The target is a DHH family phosphoesterase from Gammaproteobacteria, or possibly one domain of it. The binder is a nanobody (VHH) of 120 residues, numbered sequentially along the chain and not by an antibody scheme. Every structure and binding outcome here is a computer prediction, and none has been measured.

Target sequence: MIYVFGHQNPDSDSICSALVTADWLNMLGKFATPFRLGEITPETAFILQQAGVEAPRLLSEDLSGTSVWLVDFTDAEQGPPSLALSNICL

Starting nanobody: QVQLVETGGGLVQAGGSLRLSCAASGNISSFRNVGWFRQAPGKQRELVAAINRDGNTEYADSVKGRFTISRDNTKGSVYLQMNSLKPEDTAVYYCAAWGSTYYYYLNPYWGRGTQVTVSS

The two are predicted to dock like this:
Amino acid sequence: MIYVFGHQNPDSDSICSALVTADWLNMLGKFATPFRLGEITPETAFILQQAGVEAPRLLSEDLSGTSVWLVDFTDAEQGPPSLALSNICL
Amino acid sequence: QVQLVETGGGLVQAGGSLRLSCAASGNISSFRNVGWFRQAPGKQRELVAAINRDGNTEYADSVKGRFTISRDNTKGSVYLQMNSLKPEDTAVYYCAAWGSTYYYYLNPYWGRGTQVTVSS
């Protein structure tokens, strides 16, 4: 399973990129699920509501040994500490 | 809208077997992926097994060789055969469907869950 998520304190770009990237990976025949690392902003909630799309589920589990696909990341410190123990795919 | 209903949970002794079934009220074949997740008390929900439209499967390392997922698109059903059960397998088991071509299905659809309890 590939866990797809953006940085902590997510903005609209990181939330939408996680959703679209996970969908794209599933279309390629992978197993991917979108997540978020924190609460979404009111702006993001409005965008998702207008699109009729639910926000991704909050990821709070240990990422050790988990395959991850990072979207909208510029620094590994934007993620949880266990991210360093994961299998980062991109 | 898709509704998923799990059956086949219960209490079983260690070393025993259970077969979970998941029925969908909608067209489950429109999802690329179907699978089983579990959540033990105080833990996050984790993938147990998944199967895609092409028959490719993925299993959590902790269940490889003991659990088998199967999909019957004719009946619209998903099954999890659980053998050699251990107390560590005790959890609520959720059926999930995801990876649809319809935009409303970007997140997984979840069943209500069925309790599996493995006594030592």

The site on the target includes a helix carrying L19, D23, N26 and M27, a turn at G29, and a strand from F31 to P34. Alongside are the N-terminal M1 and a long loop from V53 to E61. In the starting model, the nanobody's CDR1 meets the end of the helix, CDR2 lies against the target's F31, and CDR3 reaches the helix, strand and loop. Framework residues also touch M1 and the loop.

All mutations are in the nanobody. Each mutant is built from, and compared with, the best design so far, called the reference.

The first mutant is I51T+N52R+L106F. In CDR2, I51 grazes the target's F31, while N52 rests on that ring and hydrogen bonds to the backbone of G29. L106, in CDR3, lies against the target's L19, D23 and V53. The combination is predicted to impair binding, and the model cannot place the nanobody reliably. Arginine and phenylalanine may be too large for these spots, but the three effects cannot be separated.

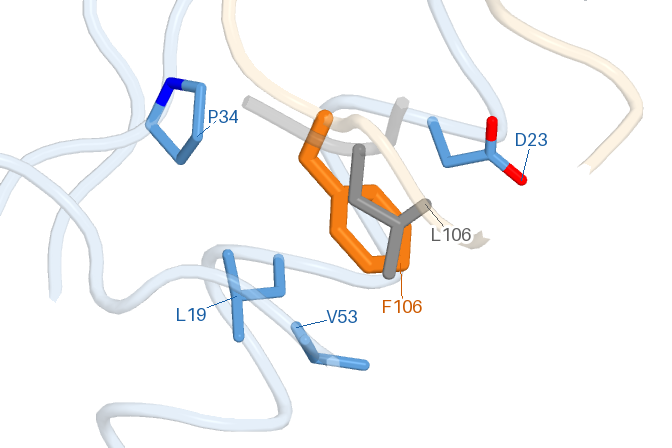
L106F near the target's L19, D23, P34 and V53, with the old side chain in gray, the new one in orange and target residues in blue. Dashes in these pictures mark polar contacts in a single prediction; some don't hold up in repeat predictions, and the text doesn't count them.

N56D changes a CDR2 residue that only brushes the target's F31. Predicted binding is about the same, so the reference stays. The aspartate makes the same faint contact, which suggests that this peripheral position tolerates a negative charge when the shape is preserved.

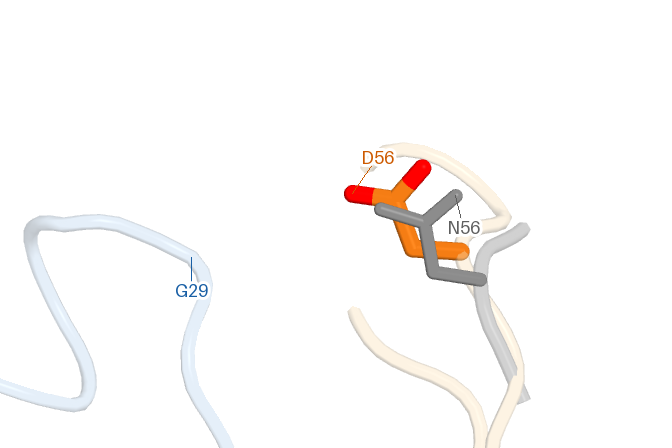
N56D beside the target's G29.

I51W puts a large aromatic side chain in place of the isoleucine that grazes the target's F31. This mutant is more likely to bind, by the model, and becomes the reference. Tryptophan touches F31 just as lightly, so the contacts do not explain the gain. An effect on how CDR2 is supported is one possibility.

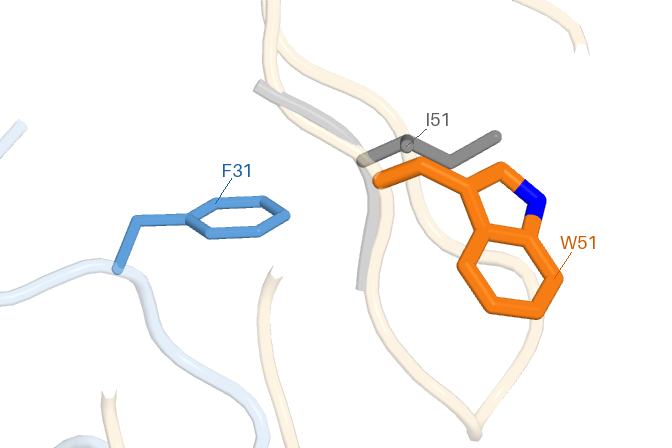
I51W with the target's F31.

T57D alters another CDR2 residue at the fringe of the target's F31. The result is a large predicted loss, with no dependable binding arrangement. So slight a contact cannot account for this. Threonine's branched side chain favors an extended backbone, and aspartate may disturb the local structure.

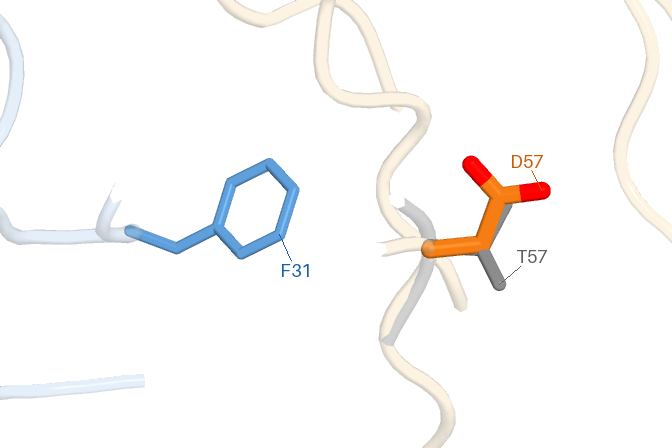
T57D near the target's F31, with the mutant overlaid on the earlier design's pose.

N33F+A50Y+Y103W enlarges a residue in each CDR. N33 hydrogen bonds to the target's N26 and, like A50, sits against F31, while Y103 skims the target's A51 and V53. Together they are predicted to impair binding severely, and the model settles on no clear complex. Phenylalanine cannot make the side-chain hydrogen bond, and two added rings may crowd F31, though no single mutation can be blamed.

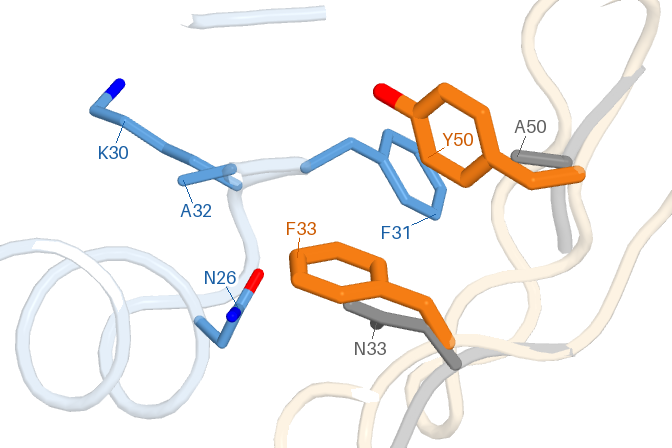
N33F+A50Y near the target's N26, K30, F31 and A32, with the mutant overlaid on the earlier design's pose.

N52W replaces only the asparagine that bonds to the target's G29 backbone and leans on F31. By the model, this mutant is far less likely to bind, and its placement is uncertain. The space beside the target's turn is probably too tight for an indole ring.

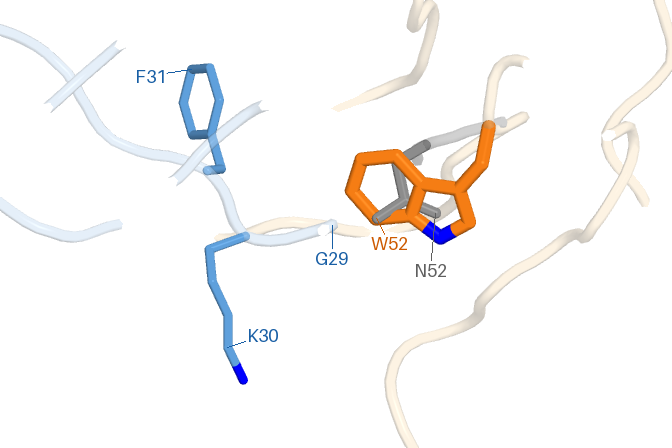
N52W against the target's G29, K30 and F31.

In D54Y+N56Y+N107D, the two CDR2 residues have only glancing contacts, both with the target's G29 and N56 also with F31. N107, in CDR3, hydrogen bonds to the backbone of the target's E54. Predicted binding falls sharply, and no trustworthy complex emerges. The cause could be the added bulk in CDR2, the new charge in CDR3, or both.

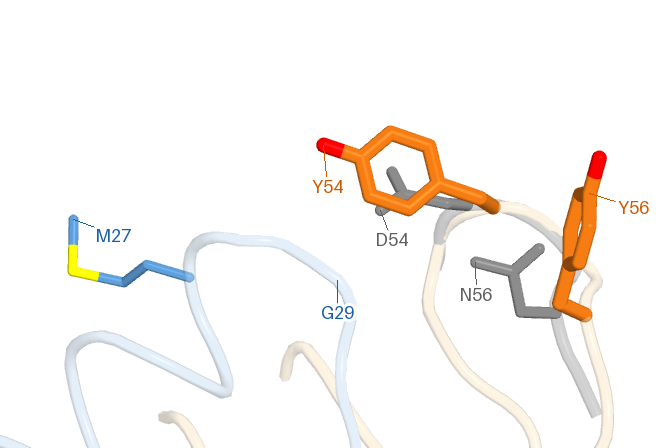
D54Y+N56Y near the target's M27 and G29, with the mutant overlaid on the earlier design's pose.

The next mutant is N107D alone, changing just the amide that bonds to the target's E54 backbone. It too brings a large predicted loss and no reliable placement, so the tyrosines are not needed to explain the previous result. Asparagine can donate a hydrogen bond to a backbone carbonyl, whereas aspartate cannot, and it also brings negative charge toward an acidic residue. Since the two are nearly identical in shape, this chemistry is the likely cause.

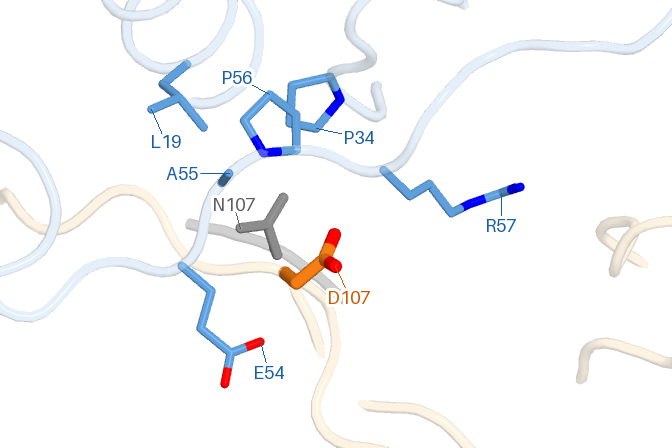
N107D beside the target's L19, P34 and loop residues E54 to R57.

L106G removes the CDR3 side chain that lies against the target's L19, D23 and V53. It is predicted to improve binding and is carried forward. The glycine lightly touches the target's helix at L19, A22, D23 and N26 and its strand from A32 to P34, while the nanobody's Y105 takes over the leucine's contacts. A close approach between two positive residues, the nanobody's R45 and the target's R57, also disappears. Glycine probably lets CDR3 settle closer to the target, so a hydrophobic side chain that looks useful may have been in the way.

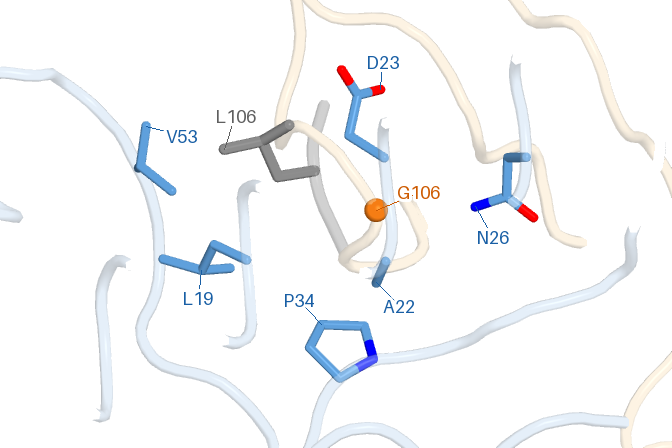
L106G with the target's L19, A22, D23, N26, P34 and V53.

S100H+Y105L+N107L changes three CDR3 residues. S100 brushes the target's D23, Y105 covers L19, D23 and V53, and N107 bonds to the E54 backbone. The model makes this mutant much less likely to bind. H100 still only brushes D23, L105 keeps L19 and V53, and L107 nestles against the target's L19, P34, E54 and P56 without the hydrogen bond. The nanobody's R45 again approaches the target's R57, and its Q44 loses a bond to the target's S60 backbone. As with N107D, the missing donor is a plausible cause, although it is not isolated here.

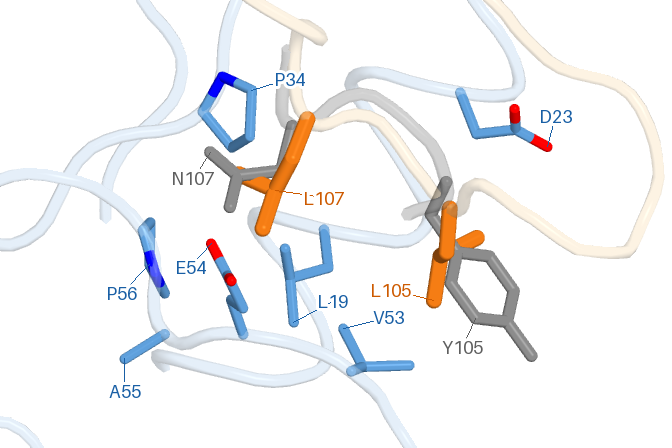
Y105L+N107L with the target's L19, D23, P34 and loop residues V53 to P56.

E58W replaces the CDR2 glutamate that hydrogen bonds to the backbone of the target's M1 and rests on F31. A large predicted loss follows. Tryptophan contacts both residues but makes no hydrogen bond, and the nanobody's Q44 loses its bond to the target's S60. The carboxylate probably pairs with the target's N-terminal amino group, which hydrophobic contact does not replace. If the full protein continues before M1, that interaction could differ.

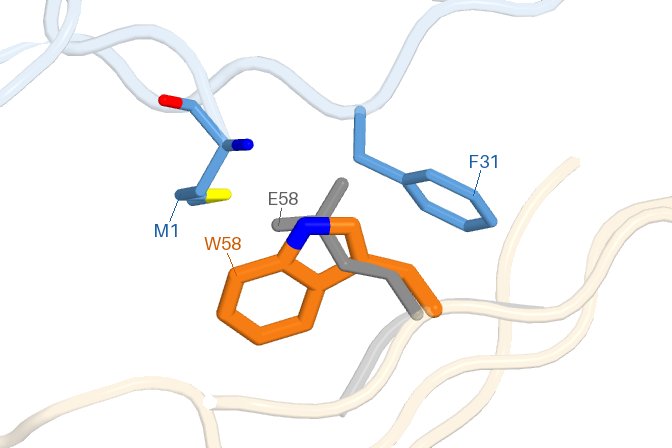
E58W with the target's M1 and F31.

R32F+N52I+Y105W introduces three hydrophobic residues. R32, in CDR1, lies on the target's M27, N52 contacts G29 and F31, and Y105 covers L19, D23 and V53. The set is predicted to impair binding greatly, leaving the complex poorly defined. A branched side chain at 52 may crowd the turn, as suspected for tryptophan, but the other mutations could contribute.

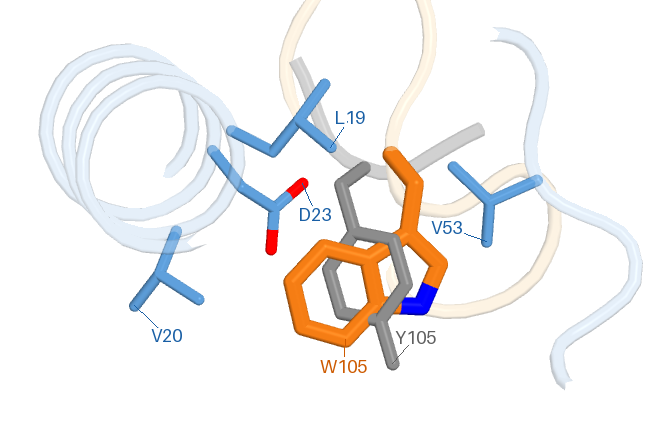
Y105W near the target's L19, V20, D23 and V53.

R32K+N52G+Y105N changes the same three residues, with the same starting contacts, to smaller ones. This gives a predicted gain and a new reference. K32 stays on the target's M27 and hydrogen bonds to its backbone, while G52 and N105 keep only faint contacts. Elsewhere, the nanobody's N56 bonds to the target's G29 backbone, its S100 backbone bonds to D23, and its T101 meets M27. Removing bulk seems to let neighboring residues engage, though the credit belongs to the set. The hydrogen bond from N52 is evidently dispensable here, so size better explains the results at that position.

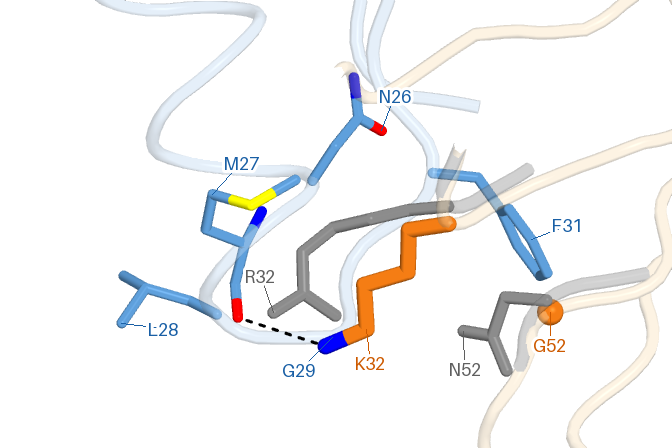
R32K+N52G with the target's N26 to G29 and F31.

R53N+Y103D changes a CDR2 residue and a CDR3 residue, neither of which has a steady target contact in the reference. The mutant is more likely to bind, by the model, and both mutations are kept. N53 remains clear of the target, D103 just reaches the target's D23, and K32 loses its hydrogen bond to M27. These contacts offer no explanation for the gain.

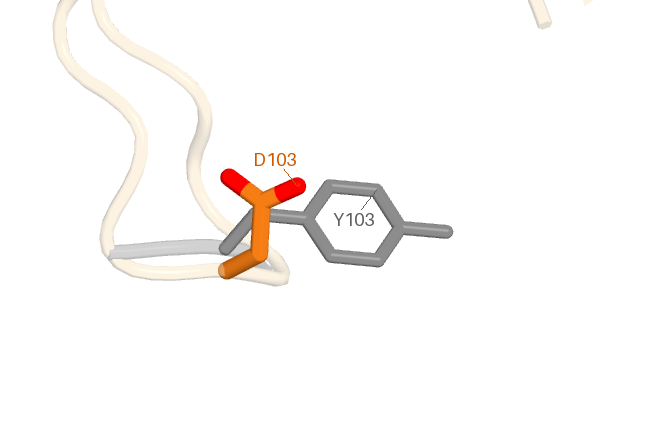
Y103D, with no target residue close enough to be drawn.

N33T+N105S shortens two asparagines. N33 bonds to the target's N26 and sits on F31, while N105 skims L19, D23 and V53. Predicted binding drops steeply. T33 keeps F31 but loses the bond to N26, and S105 rests on V53. The framework shifts too: Q44 moves from the target's L58 and L59 to D62, and R45 loses its backbone bond to the target's R57 as their like charges draw close. Losing the N26 bond is a likely contributor, consistent with the mutant containing N33F, but neither tests position 33 alone.

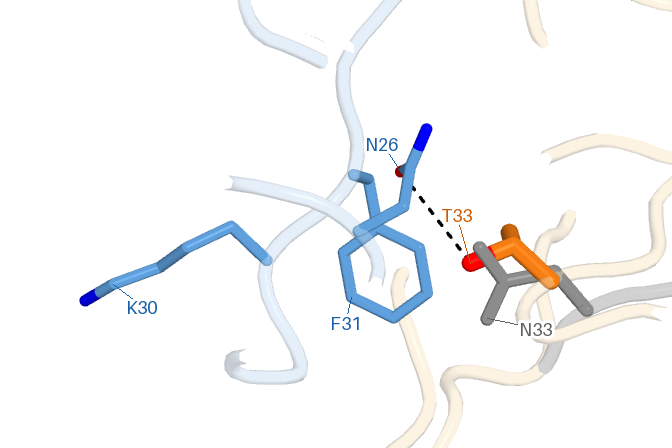
N33T with the target's N26, K30 and F31.

E58R reverses the charge of the glutamate that bonds to the target's M1 backbone and touches F31. It is predicted to impair binding heavily, and the model finds no convincing placement. Arginine would be expected to repel a positive N-terminus. Together with E58W, this points to a need for the carboxylate.

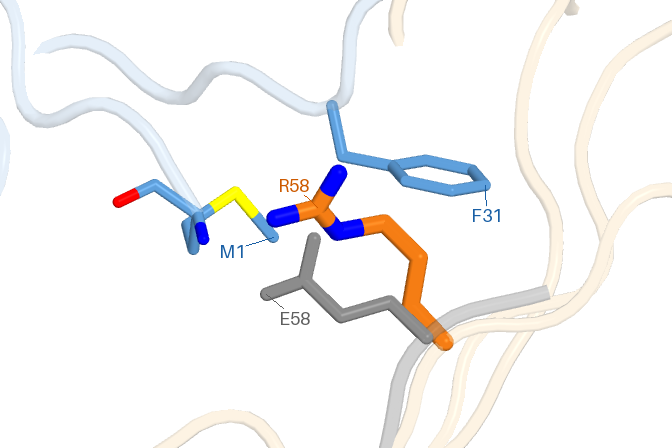
E58R near the target's M1 and F31, with the mutant overlaid on the earlier design's pose.

N56Y+T101A+N107D alters residues that respectively rest on the target's F31, rest on M27 and bond to the E54 backbone. The outcome is a large predicted loss, with no well-defined complex. N107D had that effect alone in an earlier reference, so little can be inferred about the other two mutations.

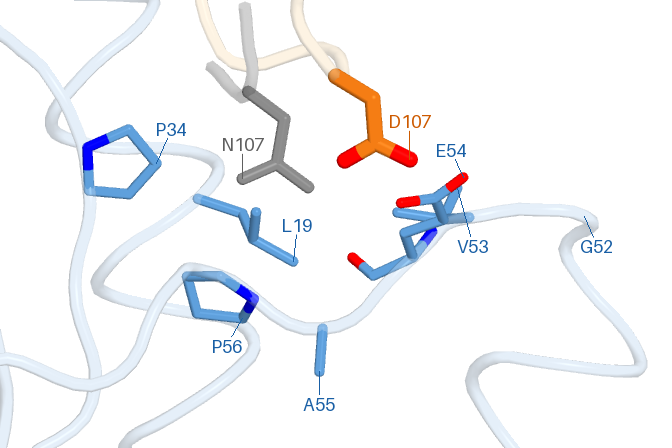
N107D near the target's L19, P34 and G52 to P56, with the mutant overlaid on the earlier design's pose.

The best design overall carries R32K+I51W+N52G+R53N+Y103D+Y105N+L106G. It is far more likely to bind than the starting nanobody, by the model, and its interface is predicted with confidence.

Final nanobody: QVQLVETGGGLVQAGGSLRLSCAASGNISSFKNVGWFRQAPGKQRELVAAWGNDGNTEYADSVKGRFTISRDNTKGSVYLQMNSLKPEDTAVYYCAAWGSTYDYNGNPYWGRGTQVTVSS

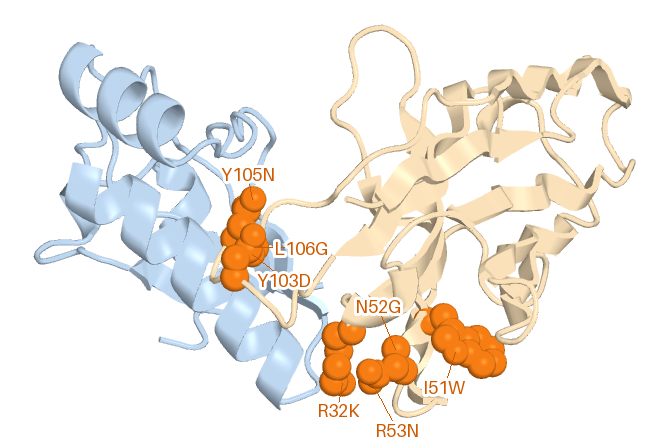
The whole final complex, with the target in pale blue, the nanobody in pale orange and side chains that differ from the start as orange spheres.

Against this target, the predictions favor a close fit held by hydrogen bonds, many of them to the target's backbone. The best-supported requirements are a carboxylate at nanobody position 58 for the target's M1 and an amide at 107 for the target's E54 backbone. Asparagine at 33, bonding to the target's N26, also appears worth keeping. Glycine is favored at 106, where the final design bonds backbone to backbone with the target's L19. On combined mutations alone, glycine at 52 and asparagine at 105 fit the same preference for less bulk.

Around these, the nanobody's F37, L47 and W98 give the target's M1 a hydrophobic surround, and W98 bonds to the target's A32 backbone. The nanobody's A50 and N56 flank the target's F31, K32 and T101 cover M27, Y104 meets V20, and the S100 backbone bonds to D23. Framework residues Q44, R45 and W110 hold the target's loop from R57 to E61. Most of these have not been tested individually.

The predictions also favor tryptophan at nanobody position 51 and the N53 and D103 pair, for reasons the contacts do not reveal. They argue against bulky side chains at 52 and 106, aspartate at 57 or 107, and trading the hydrogen bond at 58 or 107 for hydrophobic contact.